# Designing a minibinder for ribosomal protein bL21

The target is large ribosomal subunit protein bL21 from Actinomycetes.

Target sequence: MSIQVVYAIVKAGGRQEKVSVGDVVVVDKLAGEIGDEVTLAPVMLVDGDAVTTAAADLAKSSVKAEIIGDEKGPKINILKFKNKTGFRKRQGHRAQLTAVKVTAIK

Starting binder sequence: DEARERRIRRLKRIIERLTQIIIFLFDQEDYYERMLDYAEDRVLERARDGSRRAERALRRIERAEERIERIYDALIRIVARMLARALAAYKRAQ

Modelled complex:
Amino acid sequence: MSIQVVYAIVKAGGRQEKVSVGDVVVVDKLAGEIGDEVTLAPVMLVDGDAVTTAAADLAKSSVKAEIIGDEKGPKINILKFKNKTGFRKRQGHRAQLTAVKVTAIK
Amino acid sequence: DEARERRIRRLKRIIERLTQIIIFLFDQEDYYERMLDYAEDRVLERARDGSRRAERALRRIERAEERIERIYDALIRIVARMLARALAAYKRAQ
């Protein structure tokens, strides 16, 4: 059996992730509805024994994915309200994220 | 034969390790670029009305960003070539 190795490395939520067709990856919030198709930009593509890292060649490629839901990132940095001793409120941030399922890597 | 199967398993491990090294290099490049973005934001926050000191600081940050990009691009190209060779060897061994 000949197995073709096809995967991409994409930027996802401030990290690089290896993805293949069928994988779920969480990315920065996207406008759209569940079921909408989106395109992710790879930083590297592997197809069999071909490895592509040049931006001009990657521009010919695409990683297609389908929105499957919204996600919230971890809550970070909570500070108490400011008072005369110099306490300063710093609202916690939760990154707004979208879960997508990879449907094609070409 | 058994020797071929052992080579295929070894090549799979090498391919996995090289892929992880490449991911690490991209993550490190992104980390340093984010640090430089933060530094740039701090300069812009304090700069007003064409400050020459701010302009010099921004150019230093820009040069650092270009250097980071060149270094990591070179490293990624090296490891990507190693990965391509391992993938070709894997394909031949099957």

All structures and effects here come from computer modelling and, though plausible, have not been tested by experiment.

## The binder's two helices

Q: On the binder's first helix, T19 hydrogen-bonds to and rests against target Y7, while R34 grazes target G14. On the second, A80 grazes target V51 and T53. What does T19S+R34G+A80M do?

A: Predicted binding is greatly reduced, and the model finds no reliable placement for the binder. Serine lacks threonine's methyl group, glycine tends to loosen helices and methionine needs more room, so any of them could be responsible.

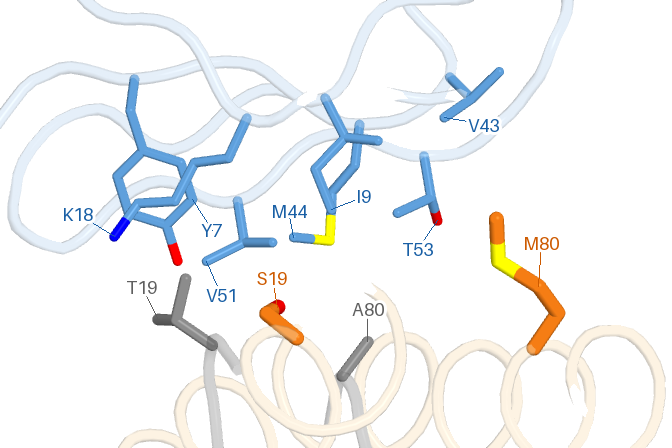
T19S and A80M near target Y7, V51 and T53, with old side chains gray, new ones orange and target residues blue. The close-ups each come from a single predicted structure, whose polar contacts are dashed; a bond that most other predictions lack is treated as absent in the text.

## Position 87 and the D49 loop

Q: Binder L87, on the second helix, lies against target loop residue D49. How does L87D fare?

A: It is expected to be a much weaker binder than the starting design, and its docking is uncertain. A carboxylate probably makes a poor replacement for nonpolar packing, especially beside another aspartate.

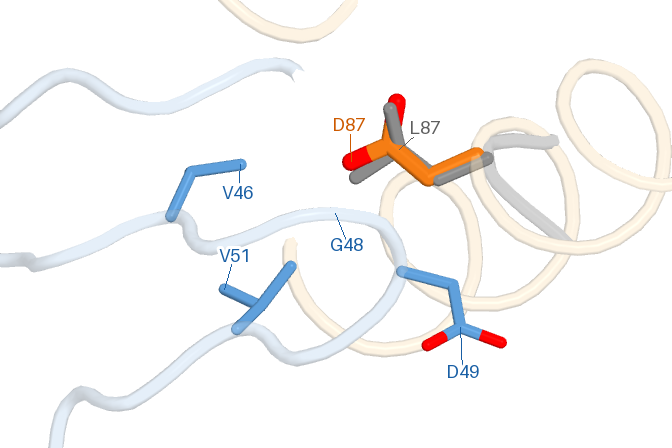
L87D, overlaid on the earlier pose, near target V46, D49 and V51.

Q: What if L87Y puts an aromatic ring against target D49 instead?

A: Predicted binding is reduced, though less severely. No dependable pose emerges, but the rigid ring may fit poorly in a space that accommodates leucine.

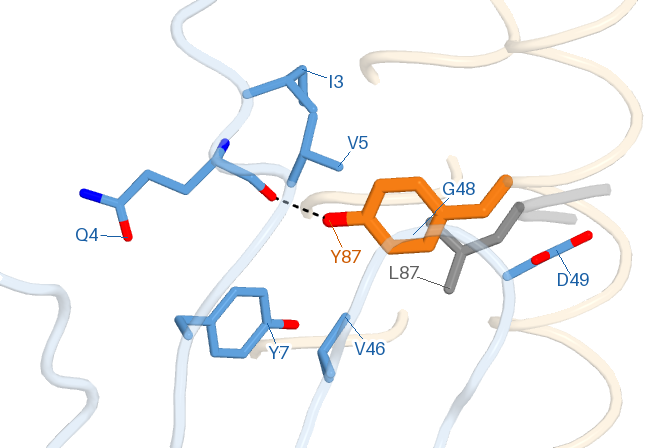
L87Y near target V5, V46 and D49.

Q: Binder T19 hydrogen-bonds to target Y7, binder D30 forms a salt bridge with target K11, and binder L87 meets target D49. What follows from T19V+D30Q+L87I?

A: Predicted binding is sharply reduced, leaving the binding mode unresolved. Valine has no hydroxyl, glutamine has no charge and isoleucine branches closer to the backbone, but their effects cannot be separated.

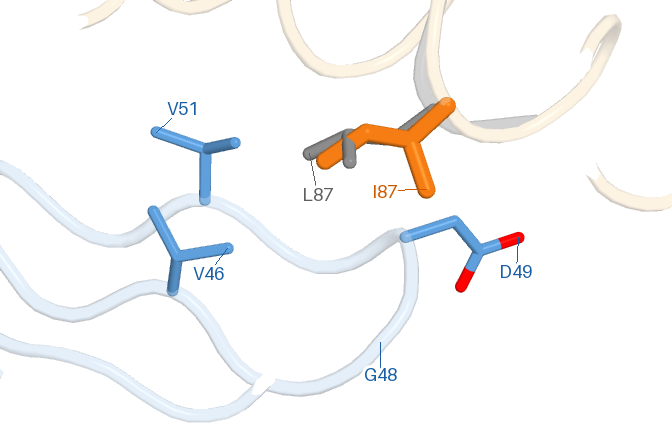
L87I, overlaid on the earlier pose, near target V46, D49 and V51.

## The strand surface and the neighboring loop

Q: On the binder's first helix, E16 brushes target K18, I22 contacts target M44, and I23 contacts target I9 and Q16. How does E16Q+I22M+I23F compare?

A: The design is expected to be a far weaker binder and has no convincing pose. Longer or bulkier side chains may hold the helix off the target's strands, and the lost charge could also matter.

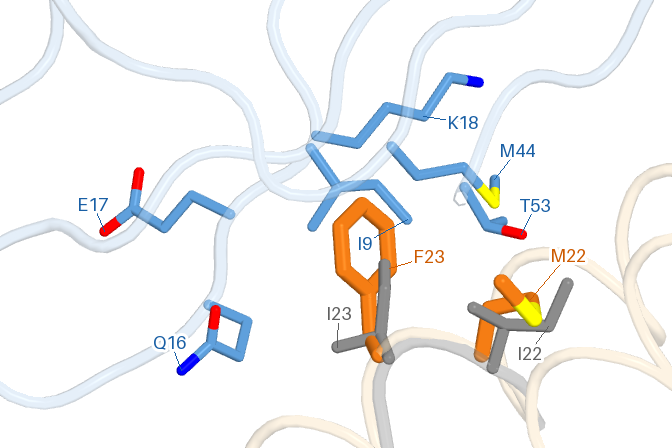
I22M and I23F, overlaid on the earlier pose, near target I9, Q16 and M44.

Q: Binder L87 sits against the acidic target residue D49. What happens with the positively charged L87K?

A: Predicted binding is greatly reduced, and no trustworthy complex forms in the model. Since both charges fare badly here, the site probably favors nonpolar packing, consistent with target V46 and V51 nearby.

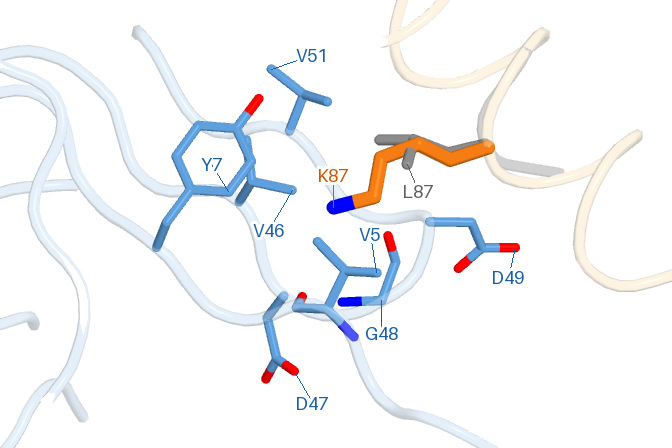
L87K, overlaid on the earlier pose, near target V46, D49 and V51.

Q: Binder F26, on the first helix, presses against target Q16 and V43. What is the effect of F26L?

A: Predicted binding is greatly improved, and F26L is carried forward as the best design so far. L26 keeps the contact with target Q16 and trades V43 for I9. On the binder's second helix, L87 gains target V5 and V46, Y90 gains target V5, and A84 draws back from target V51. The smaller side chain seems to let both helices settle into a better fit.

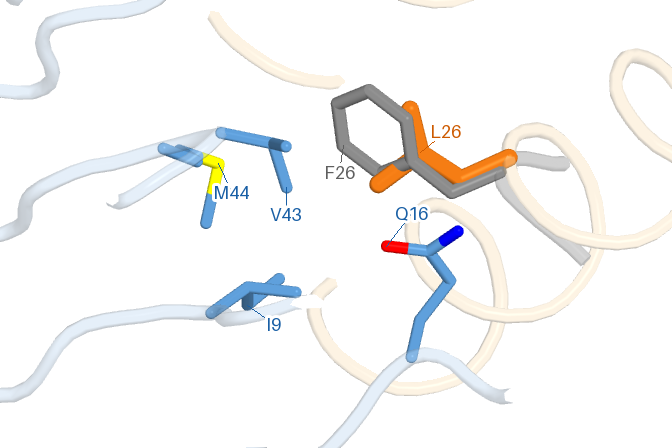
F26L among target I9, Q16, V43 and M44.

## The edges of the interface

Q: In the F26L design, binder E16 forms a salt bridge with target K18, and binder A84 skims target D49 and V51. The binder's terminal Q94 touches target S2 and hydrogen-bonds to the backbone of target I3. What does E16Q+A84S+Q94L do?

A: This design is expected to be a weaker binder than the best design so far. Binder S84 hydrogen-bonds to the target D49 backbone, binder A88 now touches that residue, and binder L94 rests on target I3. These gains apparently do not make up for losing the salt bridge and the terminal hydrogen bond.

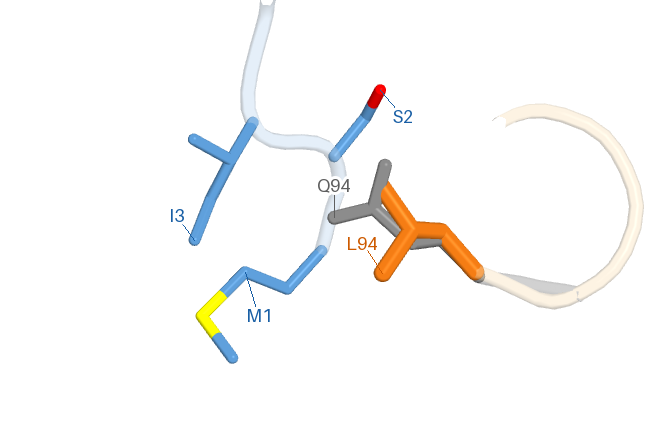
Q94L beside target M1, S2 and I3.

Q: Binder R46, on the first helix, has no lasting contact with the target. What comes of R46Y?

A: Predicted binding is essentially unchanged, and the substitution is not kept. Tyrosine makes no lasting contact either, which probably explains the tolerance.

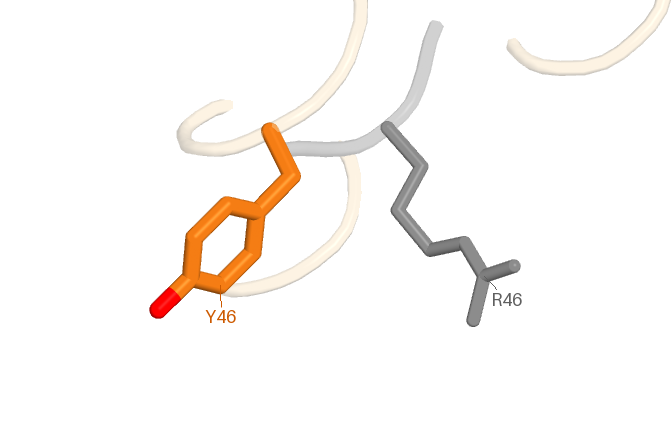
R46Y, with no target residue close enough to show.

## The nonpolar contacts and their polar neighbors

Q: Binder L26 contacts target I9 and Q16, binder A84 skims target D49 and V51, and binder L87 contacts target V5, V46 and D49. How does L26F+A84Q+L87I fare?

A: Predicted binding is heavily reduced, with no reliable docking. Restoring phenylalanine probably undoes the earlier gain, although the other substitutions may contribute.

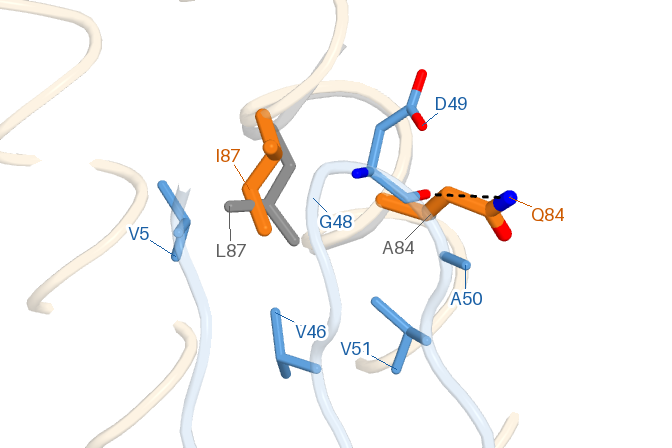
A84Q and L87I near target V5, V46, D49 and V51.

Q: Binder I22 lies on target M44, binder I23 lies on target I9 and Q16, and binder D30 pairs with target K11. What about I22Y+I23M+D30N?

A: A much weaker binder is expected, and its position on the target is uncertain. Altered packing and the loss of the charge facing target K11 are both plausible causes.

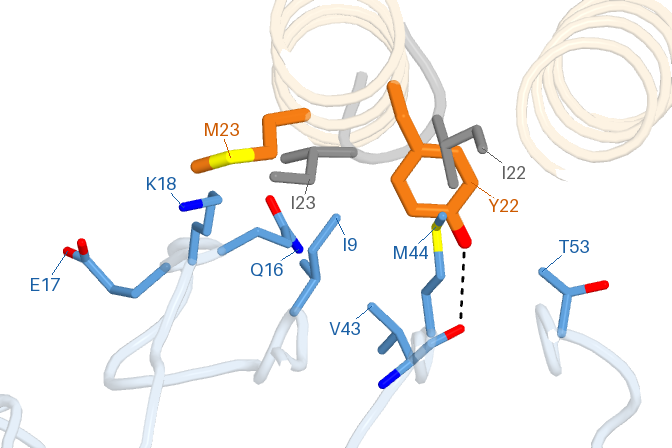
I22Y and I23M near target I9, Q16 and M44.

Q: Binder L26 contacts target I9 and Q16. Binder D27 rests on target Q16 and hydrogen-bonds to its backbone, while binder K91 grazes target D49. What results from L26Y+D27S+K91N?

A: Predicted binding is greatly reduced. Binder Y26 gives up target I9 for V43, hydrogen-bonding to its backbone, and still touches target Q16. Binder S27 hydrogen-bonds to target Q16, and binder N91 only brushes target G48 and D49. Tyrosine's packing resembles phenylalanine's, suggesting that a ring fits poorly here, though this design does not isolate it.

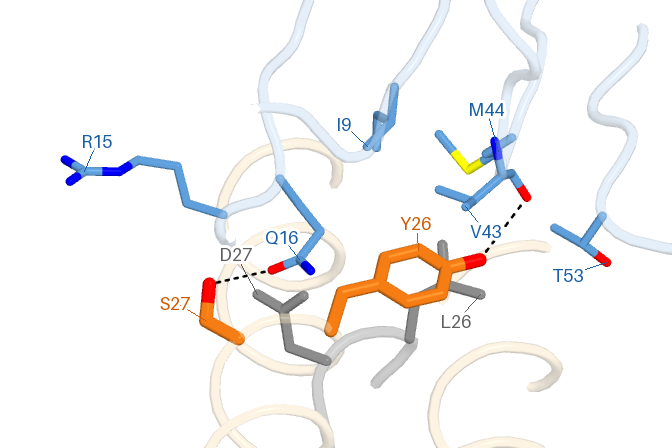
L26Y and D27S near target I9, Q16 and V43.

## Position 27 and the binder's outer surface

Q: Binder D27 leans on target Q16 and hydrogen-bonds to its backbone. How does D27N compare?

A: Predicted binding is about the same, so D27 stays. Asparagine preserves both interactions, presumably because it is similar in shape. Binder D30 gains a hydrogen bond to target Q16, while binder E16 loses its salt bridge with target K18.

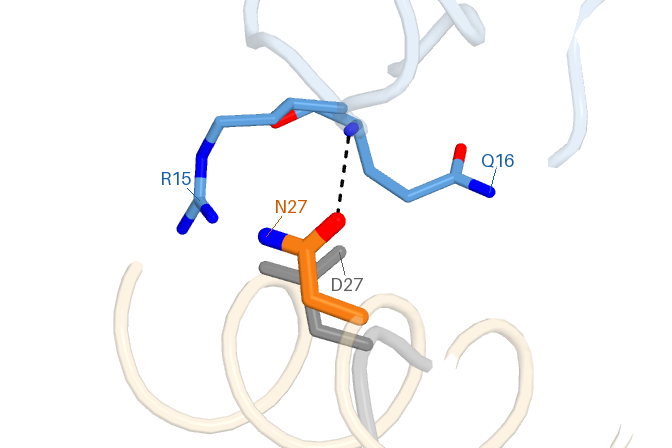
D27N beside target R15 and Q16.

Q: Binder Q28 and L44 on the first helix, and E62 on the second, make no sustained target contact. What does Q28E+L44R+E62A do?

A: It is expected to be a stronger binder and becomes the best design so far, with all three substitutions carried forward. None of the new residues steadily touches the target, so their contacts do not explain the gain. An effect on helix stability or charge distribution is possible.

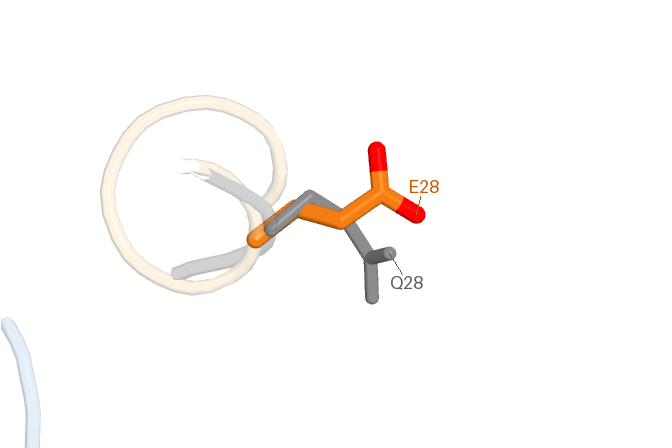
Q28E, with no target residue close enough to show.

Q: Binder D27 now forms a salt bridge with target R15 as well as contacting target Q16. Binder M35 and R46 make no lasting target contact. What follows from D27N+M35L+R46Y?

A: Predicted binding is largely unchanged, and none of these is kept. Binder N27 retains the interactions with target Q16, while L35 and Y46 stay out of the interface. The salt bridges to target R15 and K18 both disappear, at little apparent net cost.

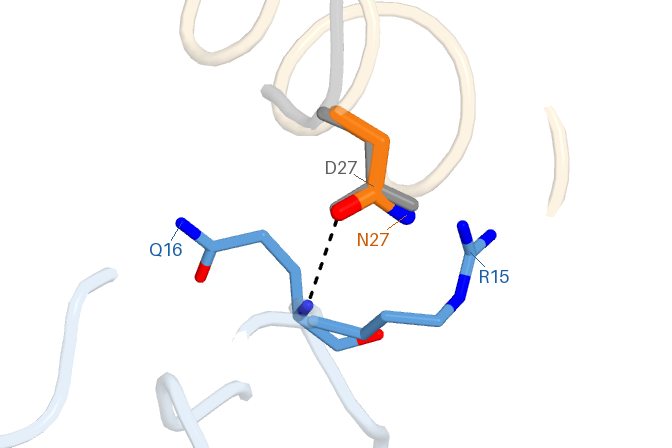
D27N next to target R15 and Q16.

Q: With binder D27 still engaging target R15 and Q16, what does D27N do alone?

A: It is expected to be an equally strong binder, more or less, and is not adopted. The same salt bridges are lost, the interactions with target Q16 persist, and binder A84 picks up target V51. Shape and hydrogen bonding likely matter more than charge at position 27.

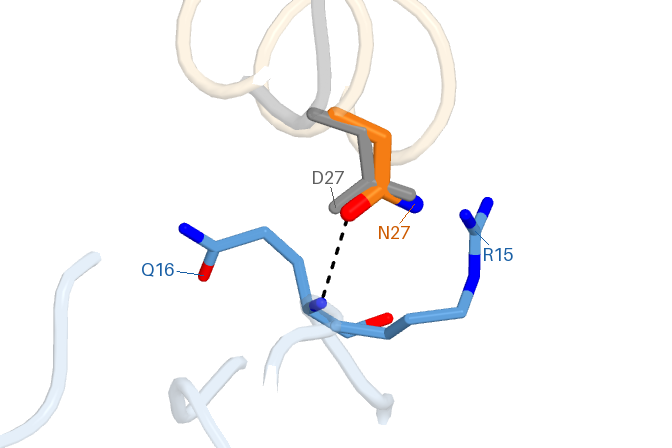
D27N with target R15 and Q16.

## The whole interface

The best design overall is F26L+Q28E+L44R+E62A. It is expected to be a much stronger binder than the starting design, and its interface is modelled with confidence.

Final binder sequence: DEARERRIRRLKRIIERLTQIIIFLLDEEDYYERMLDYAEDRVRERARDGSRRAERALRRIARAEERIERIYDALIRIVARMLARALAAYKRAQ

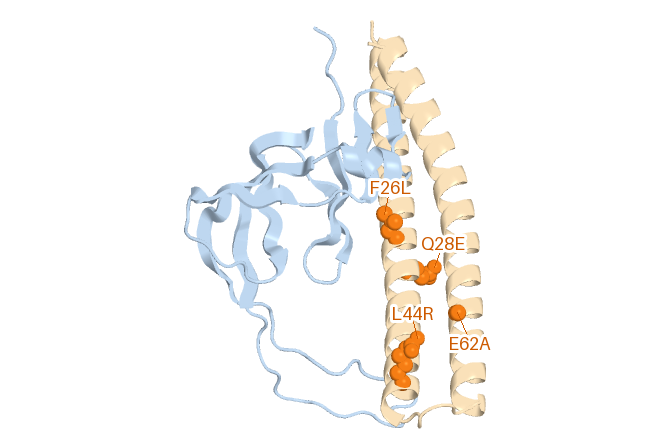
The final complex, with the target pale blue, the binder pale orange and side chains that differ from the start as orange spheres.

The predictions favor medium-sized aliphatic side chains at the heart of the interface. The clearest cases are binder L26, against target I9 and Q16, and binder L87, against target V5, V46 and D49. Binder I22 on target M44 and I23 on target I9 and Q16 fit the pattern, though they were changed only in combinations. Binder L83 adds packing on target M44 and V51, and binder Y90 on target V5.

Around this core, the predictions favor keeping the hydrogen bonds from binder T19 to target Y7 and from binder Q94 to the target I3 backbone, along with the salt bridge from binder D30 to target K11. None of these was tested alone. Binder position 27 accepts aspartate or asparagine against target Q16, and the salt bridges to target R15 and K18 appear dispensable. The changes to avoid, according to the predictions, are an aromatic ring at binder position 26 or 87 and a charge of either sign at 87.